# Minibinder mutations against Carrier domain-containing protein

The target is Carrier domain-containing protein: MKRLAAILARVLDIDEAAINDATSPDTVETWDSFNGLMLVSELEAHFGVKFSMDEVLSVTCVADIKNALARHGVVLED

Starting binder: SLEFLKGIEEEKRKFEEELKREFKKAGKEGKSEKEVAKKMVEKFSEEEIFEEPLKDPVFKSLFELLERMANQ

All structures and binding outcomes here are computer predictions, not measurements.

## The target's Phe34 and Ser41 patches

The first mutant carries p.Glu16Trp, p.Lys20Arg and p.Ser61Ala. Binder Glu16 and Lys20 rest against target Phe34, while Ser61 hydrogen-bonds to the target's Glu44 and Ser41 backbone. Predicted binding after these mutations is much weaker, so the starting binder remains the running best. Trp16 shifts to target Met38, Arg20 stays on Phe34, and Ala61 touches only Ser41. Alanine may suit this polar patch poorly, though its effect is not isolated.

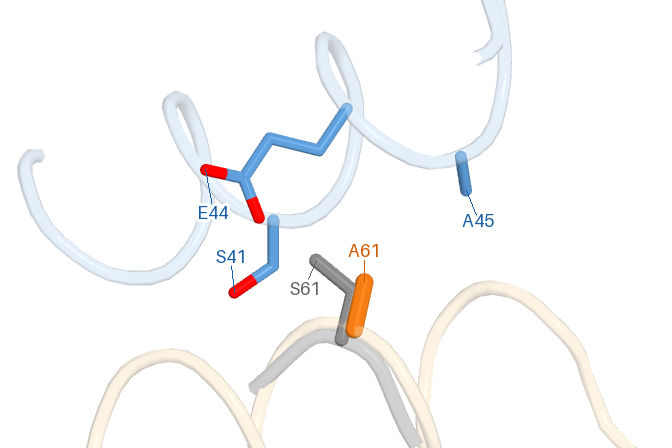
p.Ser61Ala beside target Ser41, Glu44 and Ala45, with the old side chain gray, the new one orange and target residues blue. The close-ups each come from a single predicted structure, whose polar contacts are dashed; only those that persist from model to model count as bonds in the text.

Next, p.Glu16Lys and p.Ser61Lys replace the same glutamate and hydrogen-bonding serine. The predicted verdict is a gain, and this mutant becomes the running best. Lys16 reaches target Phe34 and Met38, Lys61 lies across Ser41, Glu44 and Ala45, and the binder's Leu62 backbone gains a hydrogen bond to Ser41. Added positive charge may suit this acidic target, although binder Glu64 loses its salt bridge to target Lys50.

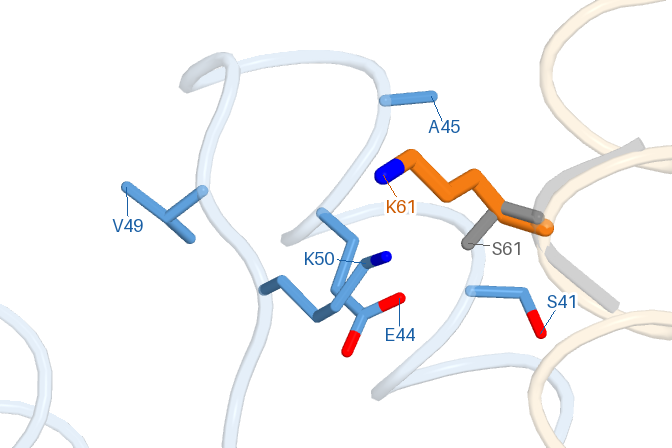
p.Ser61Lys beside target Ser41, Glu44, Ala45 and Lys50.

The pair p.Lys20Val and p.Val58Phe alters the lysine on target Phe34 and the valine against target Ser41 and Glu42. With both in place, the binder is predicted to bind far more loosely. It has no reliable placement on the target, possibly because phenylalanine is too bulky for the valine's site.

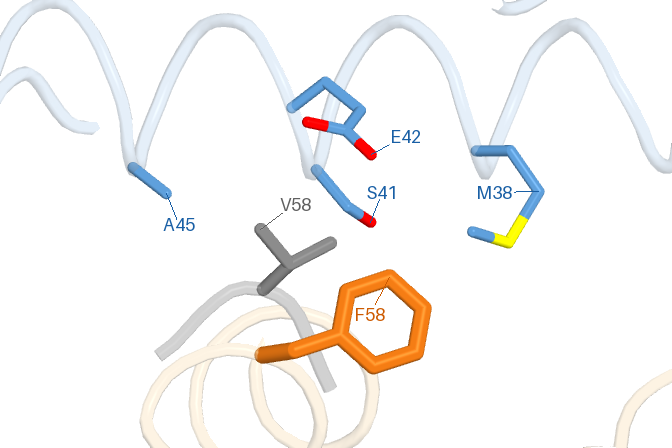
p.Val58Phe overlaid on the earlier pose, near target Ser41 and Glu42.

## The Glu44 and Met53 side of the target

Another mutant combines p.Lys61Leu and p.Arg68Lys. Binder Lys61 spans target Ser41, Glu44 and Ala45. Arg68 forms a salt bridge with target Glu44, hydrogen-bonds to the Phe51 backbone and touches Lys50 and Met53. Modelled binding after the change is weaker. Leu61 keeps the same neighbours, but Lys68 retains only Met53, suggesting that an amine cannot replace arginine's branched guanidinium group here.

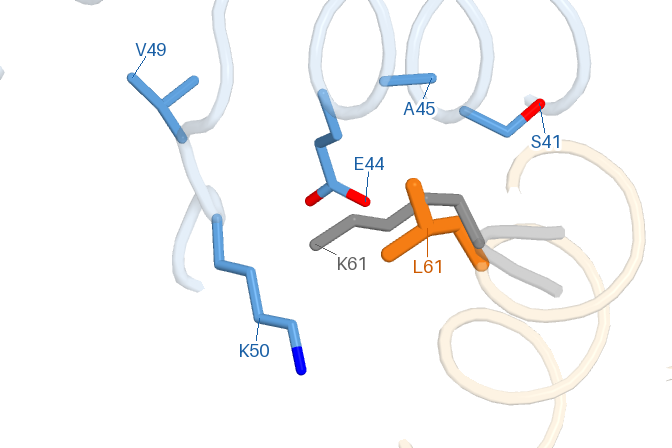
p.Lys61Leu beside target Ser41, Glu44 and Ala45.

## Around target Ser33, Phe34 and Leu37

In the binder's first helix, p.Lys20Val and p.Phe23Gln change two residues touching target Phe34, with Phe23 also covering Ser33 and Leu37. The computed verdict is a large loss. No dependable complex emerges, perhaps because polar glutamine covers this largely hydrophobic patch poorly, or because valine lacks lysine's reach.

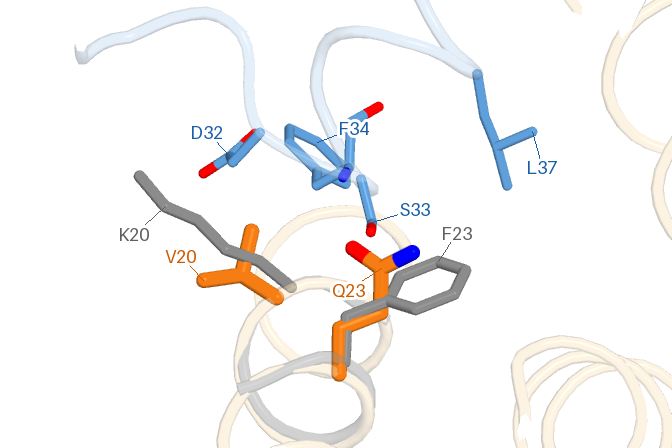
p.Phe23Gln and p.Lys20Val overlaid on the earlier pose, near target Ser33, Phe34 and Leu37.

The mutations p.Glu33Lys and p.Gln72Gly replace a glutamate hydrogen-bonded to target Ser33 and a glutamine grazing target Met53 and Leu57. Once they are made, the binder is expected to hold more loosely. Lys33 only brushes Ser33, and Gly72 makes no lasting contact. Losing the hydrogen-bond acceptor at position 33 is a plausible cause.

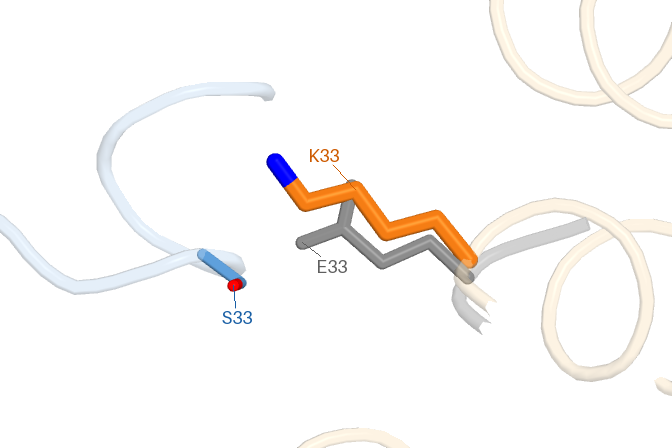
p.Glu33Lys beside target Ser33.

With p.Phe23Ala and p.Leu62Gln, the changes fall on the ring over target Ser33, Phe34 and Leu37 and the leucine against target Leu37 and Met38. Predicted binding afterwards is much weaker. The binder's position becomes uncertain, probably because both mutations remove hydrophobic cover around Leu37.

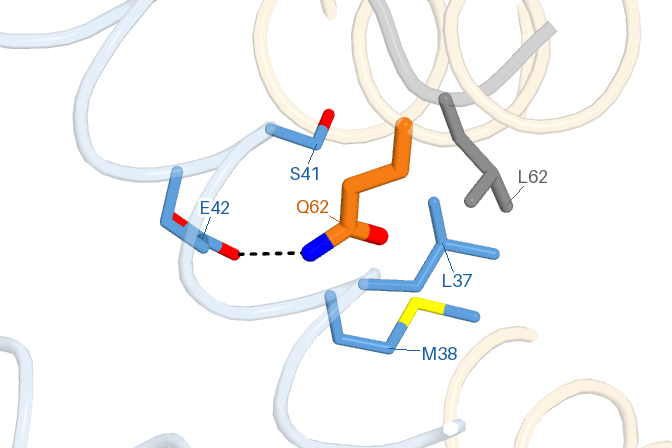
p.Leu62Gln beside target Leu37, Met38 and Ser41.

## Binder Arg68 and its surroundings

A triple mutant carries p.Lys16Trp, p.Arg68Tyr and p.Met69Leu. Binder Lys16 touches target Phe34 and Met38, Arg68 links target Glu44 and Phe51, and Met69 lies against target Leu37 and Met53. The prediction is a large loss. No convincing bound arrangement appears, and tyrosine's inability to form the salt bridge may contribute.

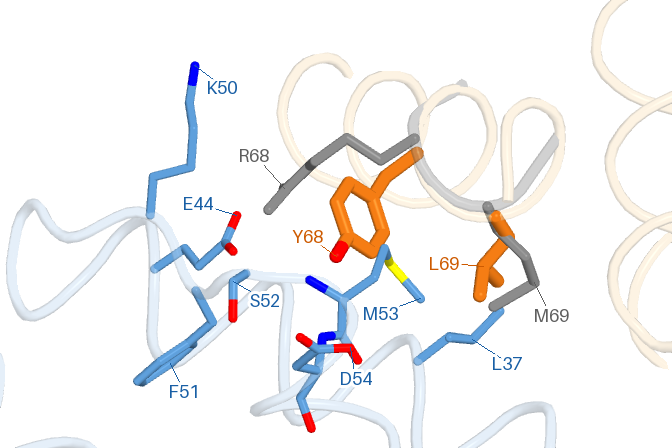
p.Arg68Tyr and p.Met69Leu overlaid on the earlier pose, near target Leu37, Glu44 and Met53.

The set p.Lys20Tyr, p.Leu65Ile and p.Arg68His changes the lysine on target Phe34, the leucine on target Leu37 and Val40, and the same arginine. So altered, the binder is predicted to bind far more loosely. Its placement is unresolved. Histidine may be too short to link Glu44 and Phe51, and isoleucine's branching near the backbone may disturb the fit.

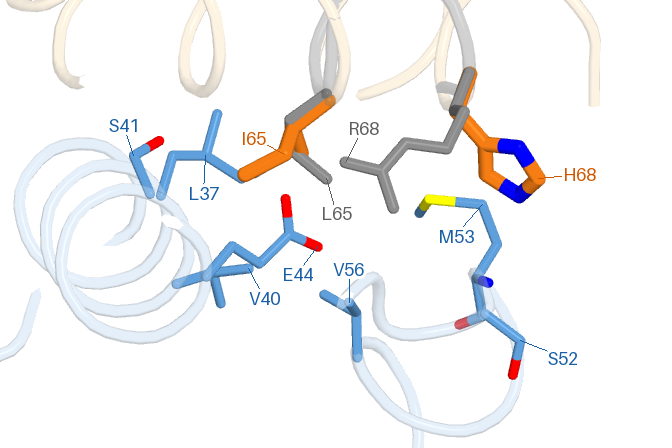
p.Leu65Ile and p.Arg68His overlaid on the earlier pose, near target Leu37, Val40 and Glu44.

Along the binder's fourth helix, p.Val58Arg, p.Leu62Tyr and p.Arg68Met replace residues whose target partners include Glu42, Met38 and Glu44, respectively. Computed binding after these mutations is much weaker. There is no trustworthy complex to inspect, but larger residues at 58 and 62 could crowd the target helix, and methionine lacks arginine's charge.

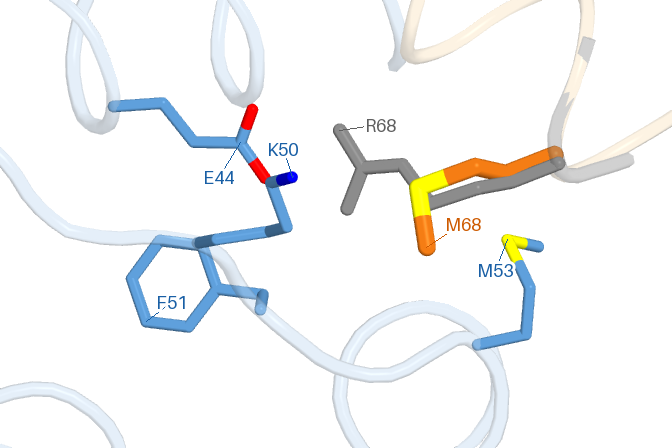
p.Arg68Met overlaid on the earlier pose, near target Glu44, Phe51 and Met53.

The mutations p.Val58His, p.Arg68Asp and p.Gln72Glu affect the valine on target Ser41 and Glu42, the arginine paired with target Glu44, and the lightly engaged terminal glutamine. The modelled verdict is a large loss. The binder finds no clear seat, plausibly in part because Asp68 would confront Glu44 with a like charge.

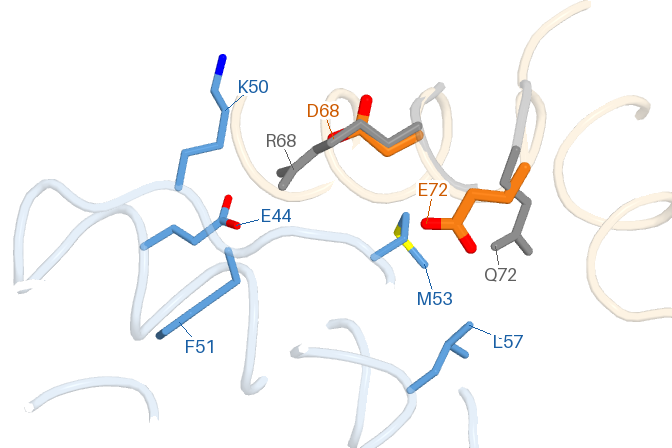
p.Arg68Asp and p.Gln72Glu overlaid on the earlier pose, near target Glu44, Met53 and Leu57.

## The binder's fourth helix along target Ser41

Together, p.Val58Leu and p.Lys61Leu replace residues covering target Ser41, Glu42, Glu44 and Ala45. With the two leucines, the binder is expected to hold far more loosely. Leu58 touches only Glu42 and Leu61 only Ala45, while binder Met69 leaves target Leu37. The extra bulk at 58 may shift how the helix sits.

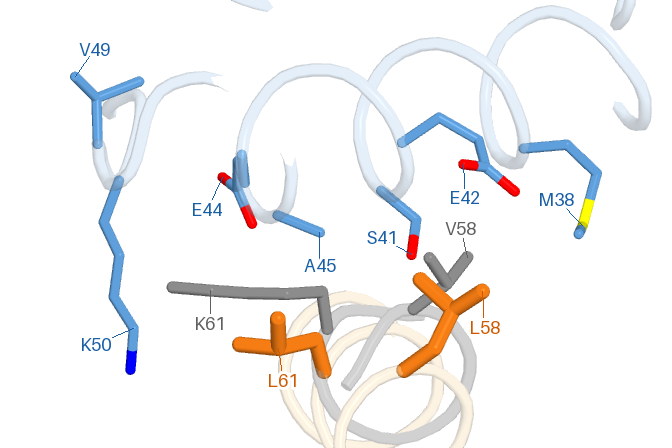
p.Lys61Leu and p.Val58Leu beside target Ser41, Glu42, Glu44 and Ala45.

Another combination is p.Lys14Glu, p.Phe23Met and p.Lys61Thr. Binder Lys14 has no regular partner, Phe23 covers the target's Phe34 patch, and Lys61 spans its Ser41 patch. Predicted binding after the change is weaker. Met23 and Thr61 keep those contacts, and Thr61 hydrogen-bonds to the Ser41 backbone. Binder Leu62, however, loses its Ser41 hydrogen bond and its contact with target Leu37. The contacts alone do not settle the cause, and the more negative net charge may matter.

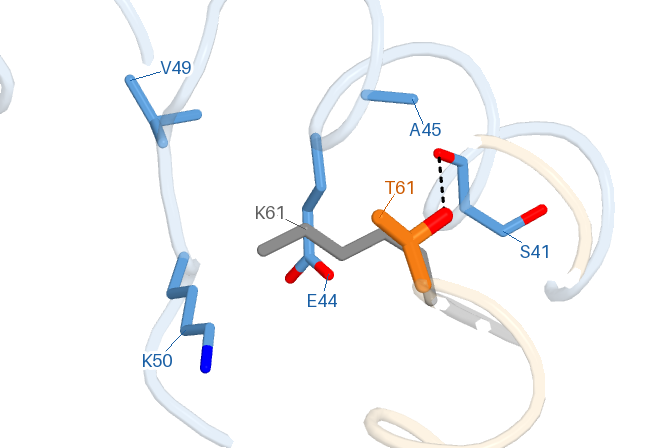
p.Lys61Thr beside target Ser41, Glu44 and Ala45.

The pair p.Glu33His and p.Val58Lys replaces the hydrogen-bond partner of target Ser33 and the valine on target Ser41 and Glu42. The computed verdict is a large loss. His33 preserves the hydrogen bond, but Lys58 sits near target Arg10, and binder Lys61 leaves Ser41 and Glu44. Repulsion between Lys58 and Arg10 is a likely contributor.

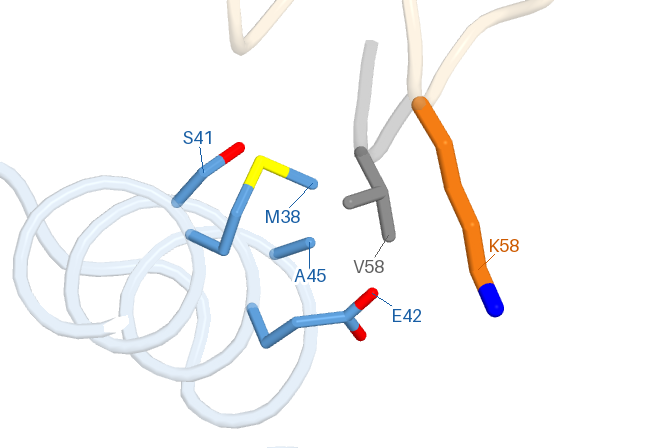
p.Val58Lys beside target Met38, Ser41 and Glu42.

With p.Leu62Val, p.Leu65Gln and p.Arg68Ser, the changes involve the leucines over target Leu37, Met38 and Val40 and the arginine on target Glu44. Once all three are made, the binder is predicted to bind far more loosely. No credible docking results, probably because hydrophobic cover and the salt bridge are given up together.

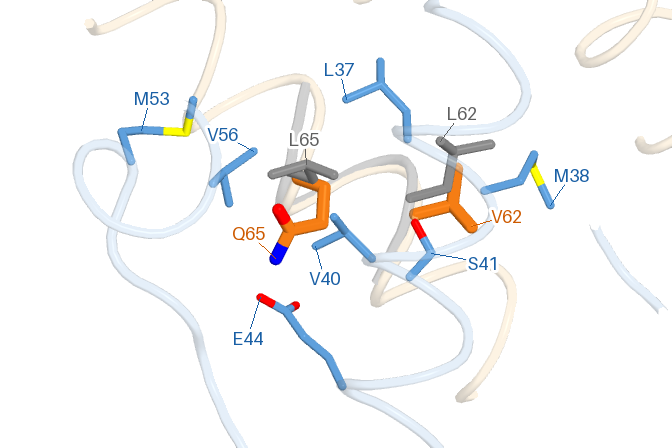
p.Leu65Gln and p.Leu62Val overlaid on the earlier pose, near target Leu37, Met38 and Val40.

The mutations p.Val58Asn and p.Gln72Arg replace the valine on target Ser41 and Glu42 and the glutamine skimming target Met53 and Leu57. Modelled binding afterwards is much weaker. Arg72 settles onto Met53 and Leu57, but Asn58 only grazes the target, and binder Leu62 loses its backbone hydrogen bond to Ser41. Closer contact at the terminus apparently cannot offset a looser fit at 58.

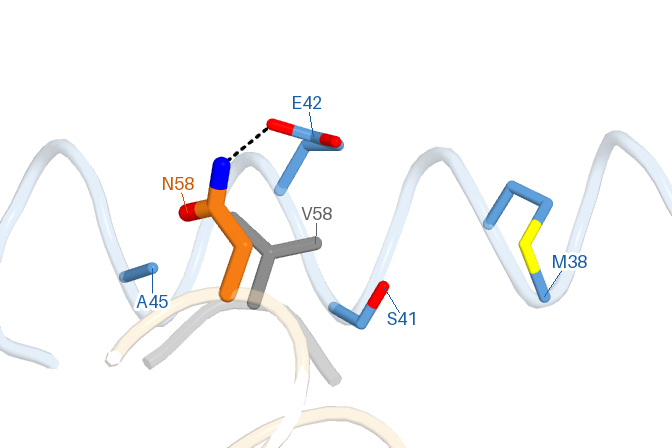
p.Val58Asn beside target Ser41, Glu42 and Ala45.

The set p.Phe23Met, p.Lys61Ser and p.Phe63Tyr changes the ring on the target's Phe34 patch, the lysine on its Ser41 patch, and a phenylalanine with no regular target partner. The predicted verdict is a gain, and this mutant becomes the running best. Met23 keeps target Ser33, Phe34 and Leu37, while Tyr63 stays unengaged. Ser61 restores hydrogen bonds to the target's Glu44 and Ser41 backbone, and binder Glu64 again pairs with target Lys50. This polar network may outweigh binder Leu62's lost Leu37 contact and Ser41 hydrogen bond, but no single mutation can take the credit.

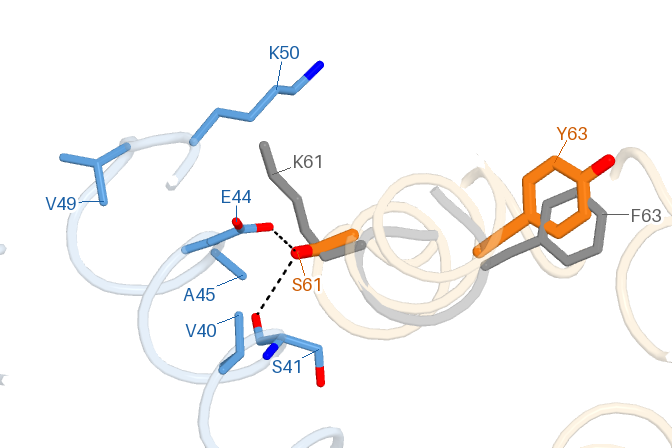
p.Lys61Ser and p.Phe63Tyr with target Ser41, Glu44 and Lys50.

## The whole interface

This last mutant is the best overall and is predicted to bind more tightly than the starting binder. It carries p.Glu16Lys, p.Phe23Met and p.Phe63Tyr, with position 61 back to serine.

Final binder: SLEFLKGIEEEKRKFKEELKREMKKAGKEGKSEKEVAKKMVEKFSEEEIFEEPLKDPVFKSLYELLERMANQ

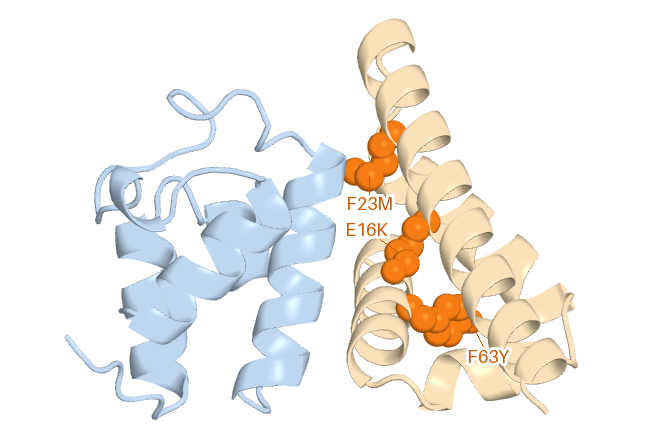
The final complex, with the target pale blue, the binder pale orange and side chains that differ from the start as orange spheres.

The predictions favor hydrophobic cover over the target's Phe34, Leu37, Met38, Val40 and Met53. The binder supplies it through Leu19, the long side chain of Lys20, methionine or phenylalanine at 23, Leu62, Leu65 and Met69. They also favor compact valine at 58. Among polar contacts, they favor Arg68 linking target Glu44 and the Phe51 backbone, and a hydrogen-bond partner such as Glu33 for target Ser33. Serine and lysine both serve at 61, with serine accompanied by a salt bridge from binder Glu64 to target Lys50.

Because every mutant combines mutations, these preferences are inferences. The predictions argue against replacing Val58 or Arg68, putting small or polar residues at 23, 62 or 65, using alanine or leucine at 61, and placing positive charge near target Arg10.